Mutational analysis of a minibinder against a BLUF domain protein

The starting design was a 70-residue minibinder modelled with its first strand and third helix against a BLUF domain-containing protein from Flavobacteriaceae. All structures and binding outcomes described here were computed, and none was measured.

Target: MIHTICYTSKTNNLSKEAVEAIFAKTYTNNSLKNITGILLHGMDDFFQVLEGPEDVIVPLFEDVICKDERHSDIFTIINKPKPKALFANYSSTFNIVRNADQLENLKLYLRANKESTTAEKMQRLLEPFLIVL

Starting design: NRAEEAARLRANARLRLPYYDPDEGIEYELVESGGIYYAFDISTPESAYTDFTVISRDEFQRRFQEAFDQ

Predicted starting complex, target first:
Amino acid sequence: MIHTICYTSKTNNLSKEAVEAIFAKTYTNNSLKNITGILLHGMDDFFQVLEGPEDVIVPLFEDVICKDERHSDIFTIINKPKPKALFANYSSTFNIVRNADQLENLKLYLRANKESTTAEKMQRLLEPFLIVL
Amino acid sequence: NRAEEAARLRANARLRLPYYDPDEGIEYELVESGGIYYAFDISTPESAYTDFTVISRDEFQRRFQEAFDQ
Repeated sequence: MIHTICYTSKTNNLSKEAVEAIFAKTYTNNSLKNITGILLHGMDDFFQVLEGPEDVIVPLFEDVICKDERHSDIFTIINKPKPKALFANYSSTFNIVRNADQLENLKLYLRANKESTTAEKMQRLLEPFLIVL
Repeated sequence: NRAEEAARLRANARLRLPYYDPDEGIEYELVESGGIYYAFDISTPESAYTDFTVISRDEFQRRFQEAFDQ
């Protein structure tokens, strides 16, 4: 089982430089911990998926992410074990999605997983970001 | 009018996801727009324009998480 957390949060007008600093740090730290998933920013929101061992993912979410003052109003969509990691076959590392081309590639990957209802629903959640990226 | 409001809310939604309530037999679309949480009855095209209610954040989150498992 792979523990999966998916959430959105409000970033309250973070500067582009502040967002990039968060992106770089998140990519490095999550990749070192063998966490897969995505992080993106749009509409003054973060959207993030974290996948990995429960004893890594849950403390990261509860003790670090939820206490980070650079975002607020965290809305948890998924926080449970799943049979497999949704993004493990997309990339071997954690993914920052910075632009519309990268988001389109991600959508194509999710669409190729037609039999997964989680992948279908994830595509629906990502649609508003396609407009703003 | 209510139909125009429903269309605007859905067009500007940050979160939208279909949810089926097996106890009621009703299909909803869960919509968060402007920090307010809605349930639209989408059992018919007509109801989708007229039959929506504001629900609590906790109820929205519960339904939203359940919908992800459907």

The binder's third helix lay along the target strand running from Phe75 to Lys80 and reached a target helix bearing Lys121 and Leu125. Its first strand met both elements, as well as target Thr8 and Asp45. Each variant was compared with the baseline, the best design up to that point. Mutations always refer to the binder.

P18R/R57K changed first-strand Pro18, which rested on target Arg124, and third-helix Arg57, which hydrogen-bonded to the backbone of target Ile74. The variant was predicted to bind more weakly and could not be placed reliably. Binder Arg18 may have been repelled by target Arg124.

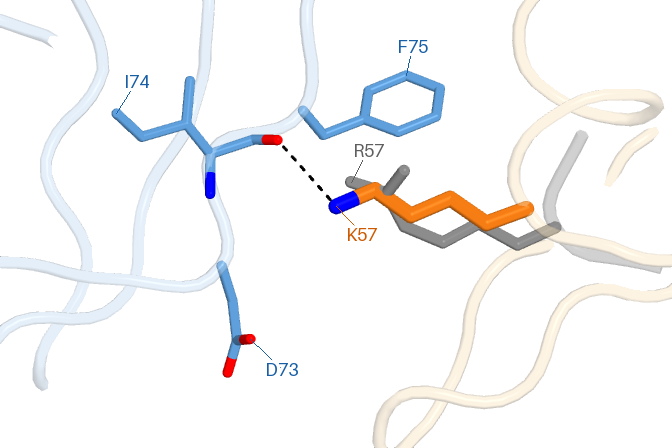
R57K near target Asp73, Ile74 and Phe75, with the old side chain gray, the new one orange and target residues blue. Only one of the repeated predictions is pictured each time, with dashes for its possible hydrogen bonds; the text goes by what most predictions agree on, which may be fewer bonds.

L17F/F68A altered first-strand Leu17, against target Lys121, and third-helix Phe68, which lay among target Ile77, Ile78, Thr118, Lys121, Met122 and Leu125. It was predicted to weaken binding greatly, leaving the pose uncertain. Alanine would probably leave this largely hydrophobic pocket unfilled, although Phe17 may also have contributed.

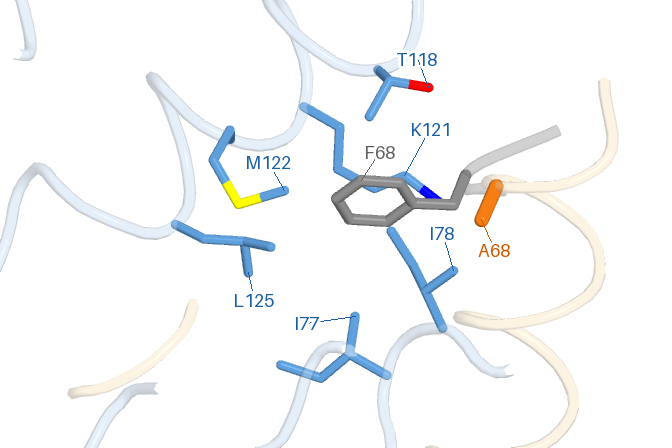
F68A with target Ile77, Ile78, Met122 and Leu125.

R57V/F68Y replaced the hydrogen-bond donor to target Ile74 and the same pocket residue. Predicted binding was much weaker, with no dependable arrangement. Valine has no side-chain donor, and a tyrosine hydroxyl could be costly to bury.

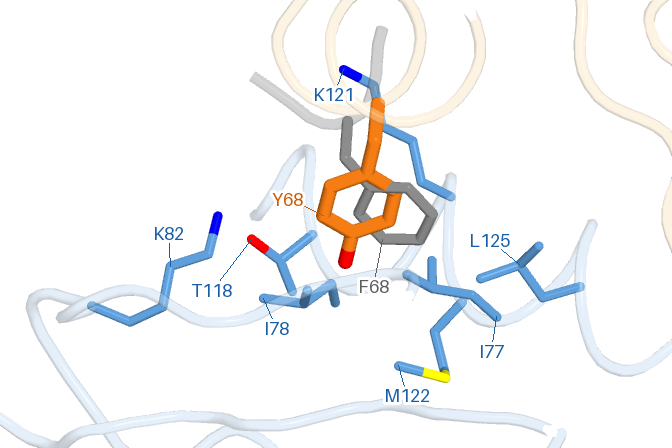
F68Y with target Ile77, Ile78, Lys82 and Leu125.

In R14D/D69E, the original first-strand Arg14 had hydrogen-bonded to target Thr8 and touched Asp45 near the like-charged Lys10, while third-helix Asp69 had paired with target Lys80. The mutations were predicted to weaken binding. Glu69 reached both target Lys80 and Lys82, and Asp14 formed a salt bridge with Lys10. However, Asp14 lost the Thr8 bond and sat near negatively charged Asp45, which may have outweighed these gains.

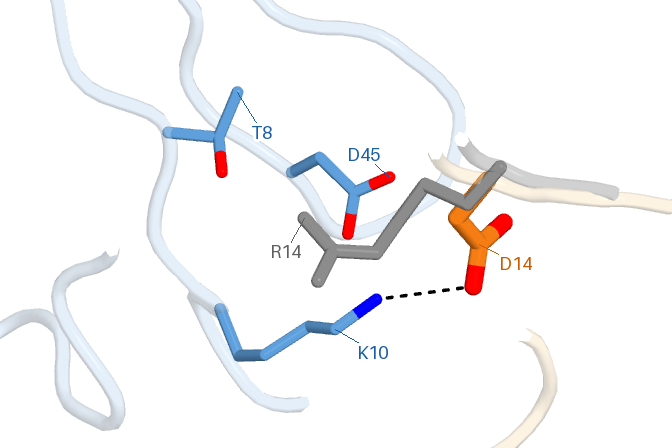
R14D with target Thr8, Lys10 and Asp45.

L15V/Y37A changed first-strand Leu15, which leaned on target Phe75, and third-strand Tyr37, which grazed it. This variant was predicted to bind more weakly, and its position was unresolved. Two smaller side chains may have covered the ring too thinly.

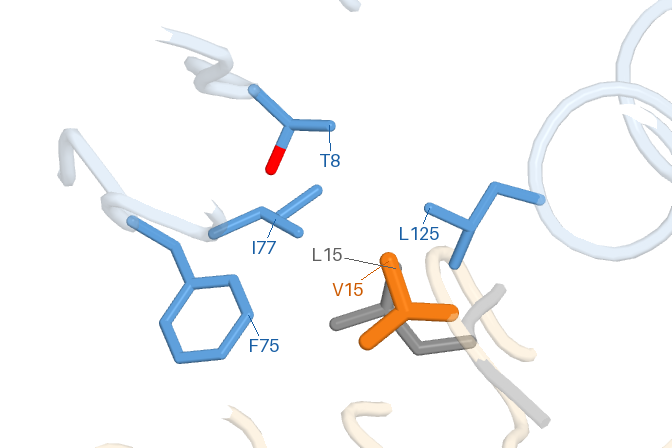
L15V with target Phe75, Ile77 and Leu125.

Y37L/Q70L combined a mutation at the edge of target Phe75 with one at terminal Gln70, which brushed target Thr117 and Lys121. Binding was predicted to weaken sharply, and no trustworthy complex emerged. Such marginal contacts did not explain the loss.

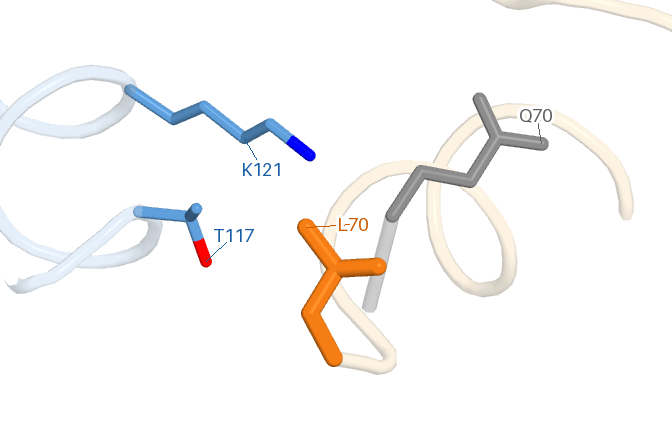
Q70L laid onto the baseline pose near target Thr117 and Lys121.

L15F/F68W enlarged the residues against target Phe75 and in the pocket beside Ile77. It was predicted to bind more weakly, without a well-defined pose. Either larger side chain could have crowded its site.

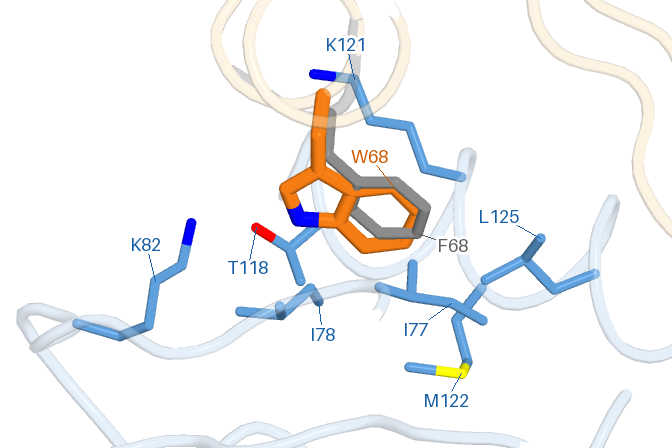
F68W with target Ile77, Ile78, Met122 and Leu125.

L15E/Y37R put charges at two positions bordering target Phe75. The pair was predicted to weaken binding substantially, and the placement was unreliable. Charged groups plausibly suited this nonpolar patch poorly.

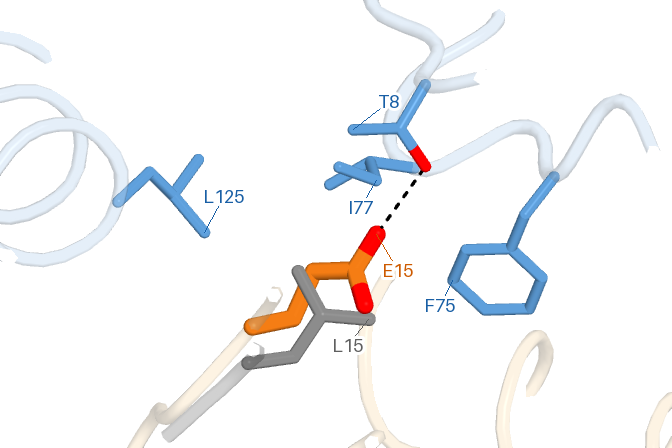
L15E with target Thr8, Phe75 and Ile77.

L15Y/Q61E changed Leu15 and third-helix Gln61, both against target Phe75, with Gln61 also bonded to the backbone of target Thr76. Weaker binding was predicted, and the binder had no clear position. Tyrosine may have been too bulky, and glutamate lacks the amide's hydrogen-bond donor.

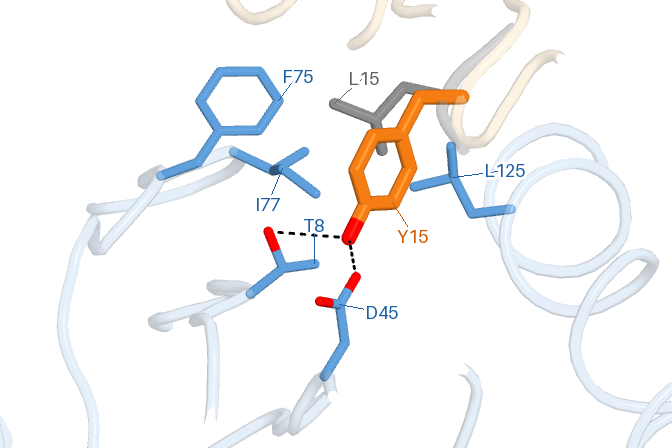
L15Y with target Asp45, Phe75 and Ile77.

A13N/R16D altered loop residue Ala13 and first-strand Arg16, which only skimmed target Pro128 and Leu125, respectively. The variant was predicted to bind far more weakly and gave no credible complex. Those light contacts offered no explanation.

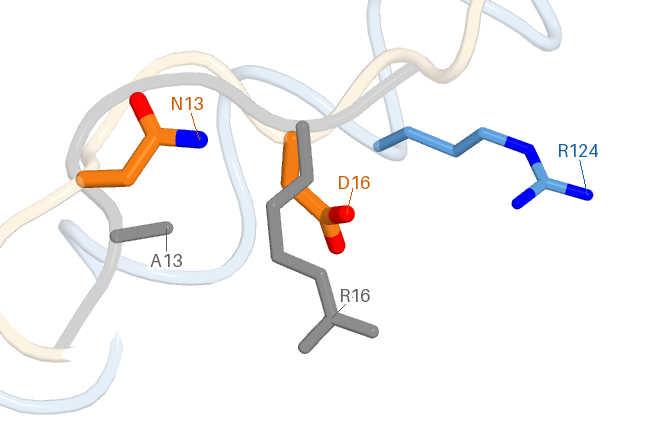
R16D and A13N near target Arg124.

L15I/F60A changed Leu15 and third-helix Phe60, both resting on target Phe75. Predicted binding was essentially unchanged, so the starting design remained the baseline. Ile15 kept its contact and Ala60 almost lost touch, while binder Tyr37 and Arg57 closed on the ring. Binder Leu17 gained target Leu125, which Phe64 lost, and Gln65 let go of target Thr76 and Ile77. Neighbouring residues apparently compensated for the missing phenylalanine.

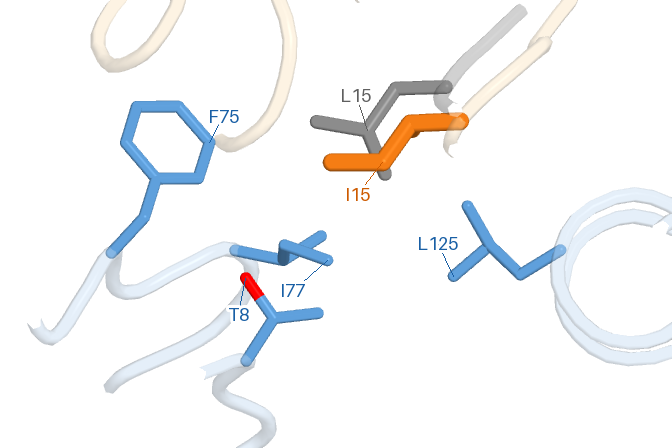
L15I with target Phe75, Ile77 and Leu125.

F64M/Q65H replaced adjacent third-helix residues. Phe64 had contacted target Phe75, Ile77 and Leu125, and Gln65 had touched Ile77 and bonded to the Thr76 backbone. The variant was predicted to bind much more tightly and became the baseline. His65 kept both interactions and added a hydrogen bond to the Thr76 side chain. Met64 touched only Ile77, but binder Leu17 now reached Leu125, and Tyr37 and Arg57 settled on Phe75. The added bond and a more flexible side chain at 64 may both have helped, since neither mutation was tested alone.

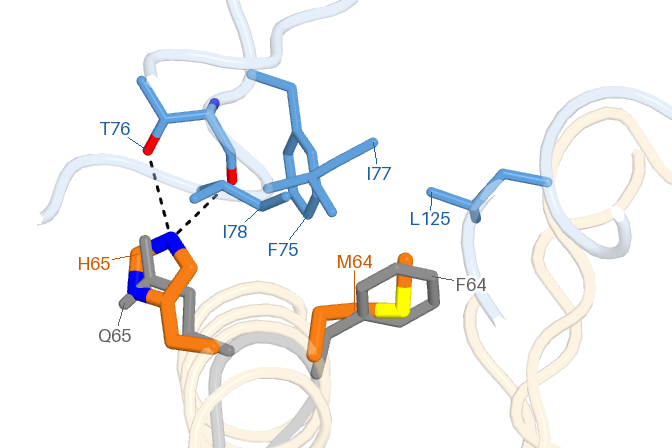
F64M and Q65H with target Phe75, Thr76, Ile77 and Leu125.

On this baseline, R57Y/H65F changed the arginine against target Phe75 and the histidine bonded to target Thr76. It was predicted to weaken binding markedly. Tyr57 and Phe65 stayed against Phe75 and Ile77, respectively, and binder Met64 gained Phe75. However, position 65 lost its hydrogen bonds, binder Gln61 lost one to Thr76, and the Phe68 backbone lost one to target Lys82. This suggested that nonpolar contact could not replace hydrogen bonding along the strand.

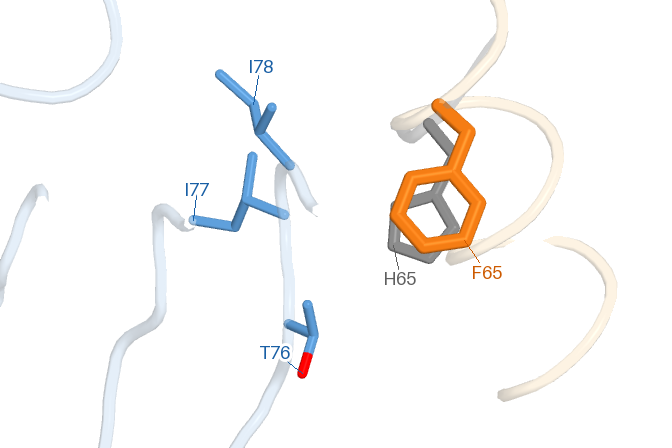
H65F with target Thr76, Ile77 and Ile78.

L15Y/M64F placed aromatic rings at the contacts with target Phe75 and Ile77. Binding was predicted to be far weaker, with the pose in doubt. Restoring Phe64 may have undone part of the earlier gain, though Tyr15 had already accompanied a loss.

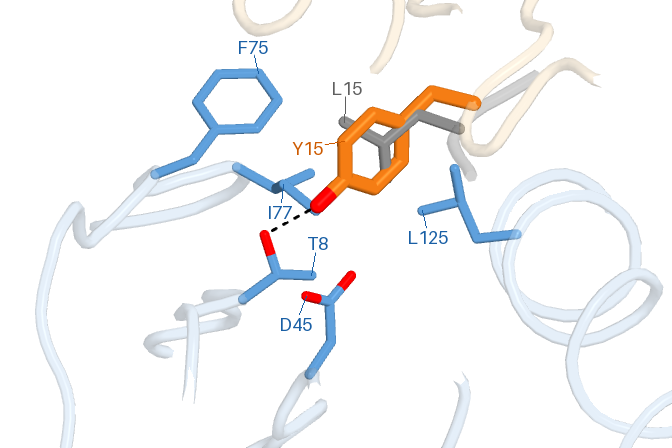
L15Y with target Thr8, Phe75 and Leu125.

R16L/F68L changed Arg16, at the fringe of target Arg124 and Leu125, and Phe68, which filled the pocket while its backbone bonded to target Lys80 and Lys82. The variant was predicted to bind much more weakly and lacked a convincing placement. Leucine, though hydrophobic, may have had too little reach for the pocket.

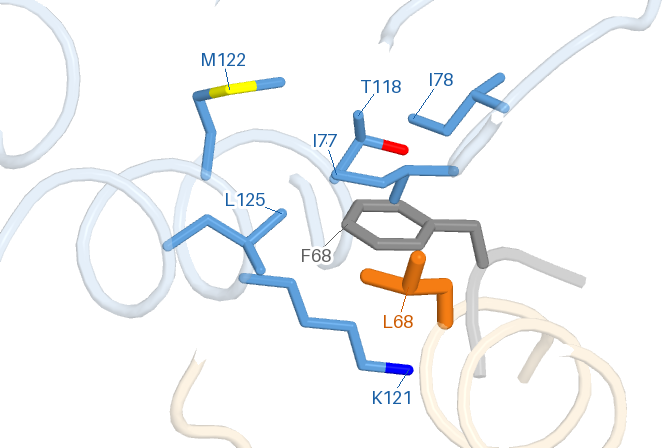
F68L with target Ile77, Ile78, Lys121 and Leu125.

R14Y/M64V replaced Arg14, now salt-bridged to target Asp45, and Met64 on target Ile77. These mutations were predicted to weaken binding severely, leaving the complex ill-defined. Tyrosine cannot form that salt bridge, and short, branched valine tends to suit helices poorly.

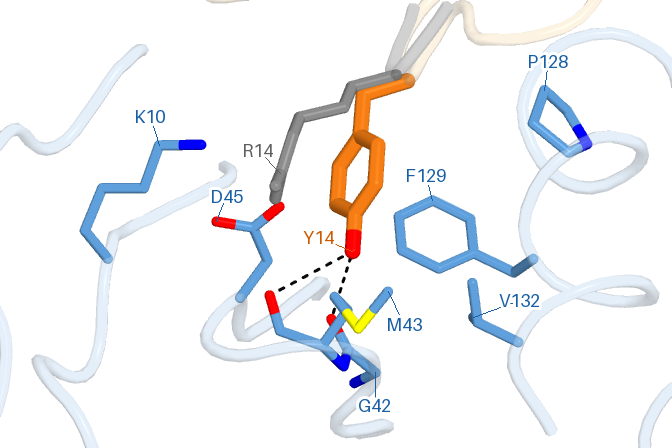
R14Y with target Lys10, Met43, Asp45 and Pro128.

L17A/R57K changed Leu17, against target Lys121 and Leu125, and Arg57, against target Phe75. A large drop in binding was predicted, and no reliable pose was found. Alanine probably gave up contact with the target helix, while lysine lacks arginine's flat group for lying on a ring.

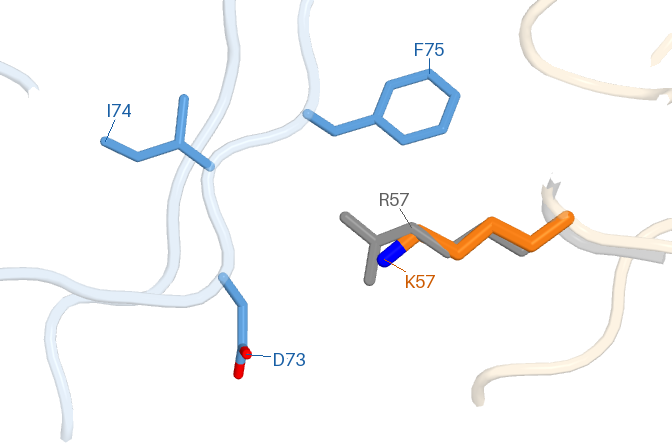
R57K with target Asp73, Ile74 and Phe75.

R14Y/F68L altered the partner of target Asp45 together with the pocket residue. It was predicted to bind far more weakly, with an indeterminate position. Both mutations had appeared in earlier losses, but their effects could not be separated.

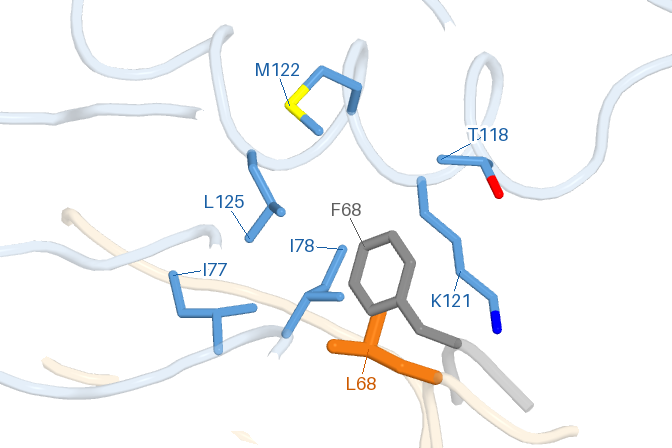
F68L with target Ile77, Thr118, Met122 and Leu125.

R63L/F68M changed third-helix Arg63, which had no persistent target contact, and Phe68 in the pocket. The pair was predicted to strengthen binding and was carried forward. Leu63 likewise made no steady contact. Met68 retained target Ile77, Ile78, Lys121 and Leu125 but lost Thr118 and the backbone bonds. Binder His65 gained Ile78, and Asp69 pressed against Lys80 and paired with Lys82, while Tyr37 left Phe75. Long, flexible methionine may have fitted where the other replacements did not, although an indirect effect of Leu63 remained possible.

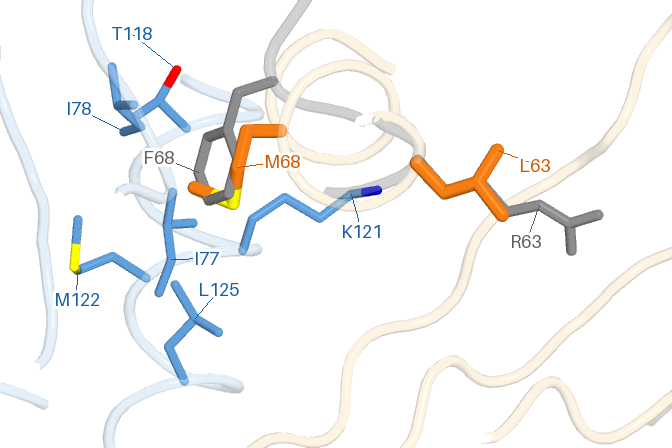
F68M and R63L with target Ile77, Ile78, Lys121 and Leu125.

The best design overall was therefore R63L/F64M/Q65H/F68M. It had a confidently modelled interface and was predicted to bind much more tightly than the starting design.

Final design: NRAEEAARLRANARLRLPYYDPDEGIEYELVESGGIYYAFDISTPESAYTDFTVISRDEFQRLMHEAMDQ

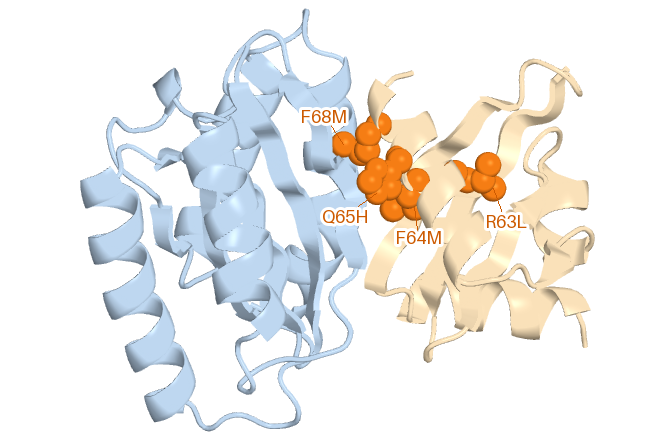
The final complex, with the target pale blue, the binder pale orange and the mutated side chains as orange spheres.

Although paired mutations left individual contributions uncertain, the predictions favored a binder helix that both hydrogen-bonded to the target strand and covered its hydrophobic side chains. Binder Gln61 and His65 supplied the bonds to target Thr76, with methionines at 64 and 68 against target Ile77. Position 68 accommodated methionine or phenylalanine, whereas variants with alanine, leucine, tyrosine or tryptophan fared worse. On the binder's first strand, the predictions favored leucine or isoleucine at 15 against target Phe75, and Leu17 and Pro18 against the target helix. They also favored retaining binder Arg14 by target Asp45, Arg57 by Ile74 and Phe75, and an acid at 69 by Lys80 and Lys82. They argued against aromatic or charged residues at 15, a purely nonpolar ring at 65, and treating lightly contacting positions as free to change.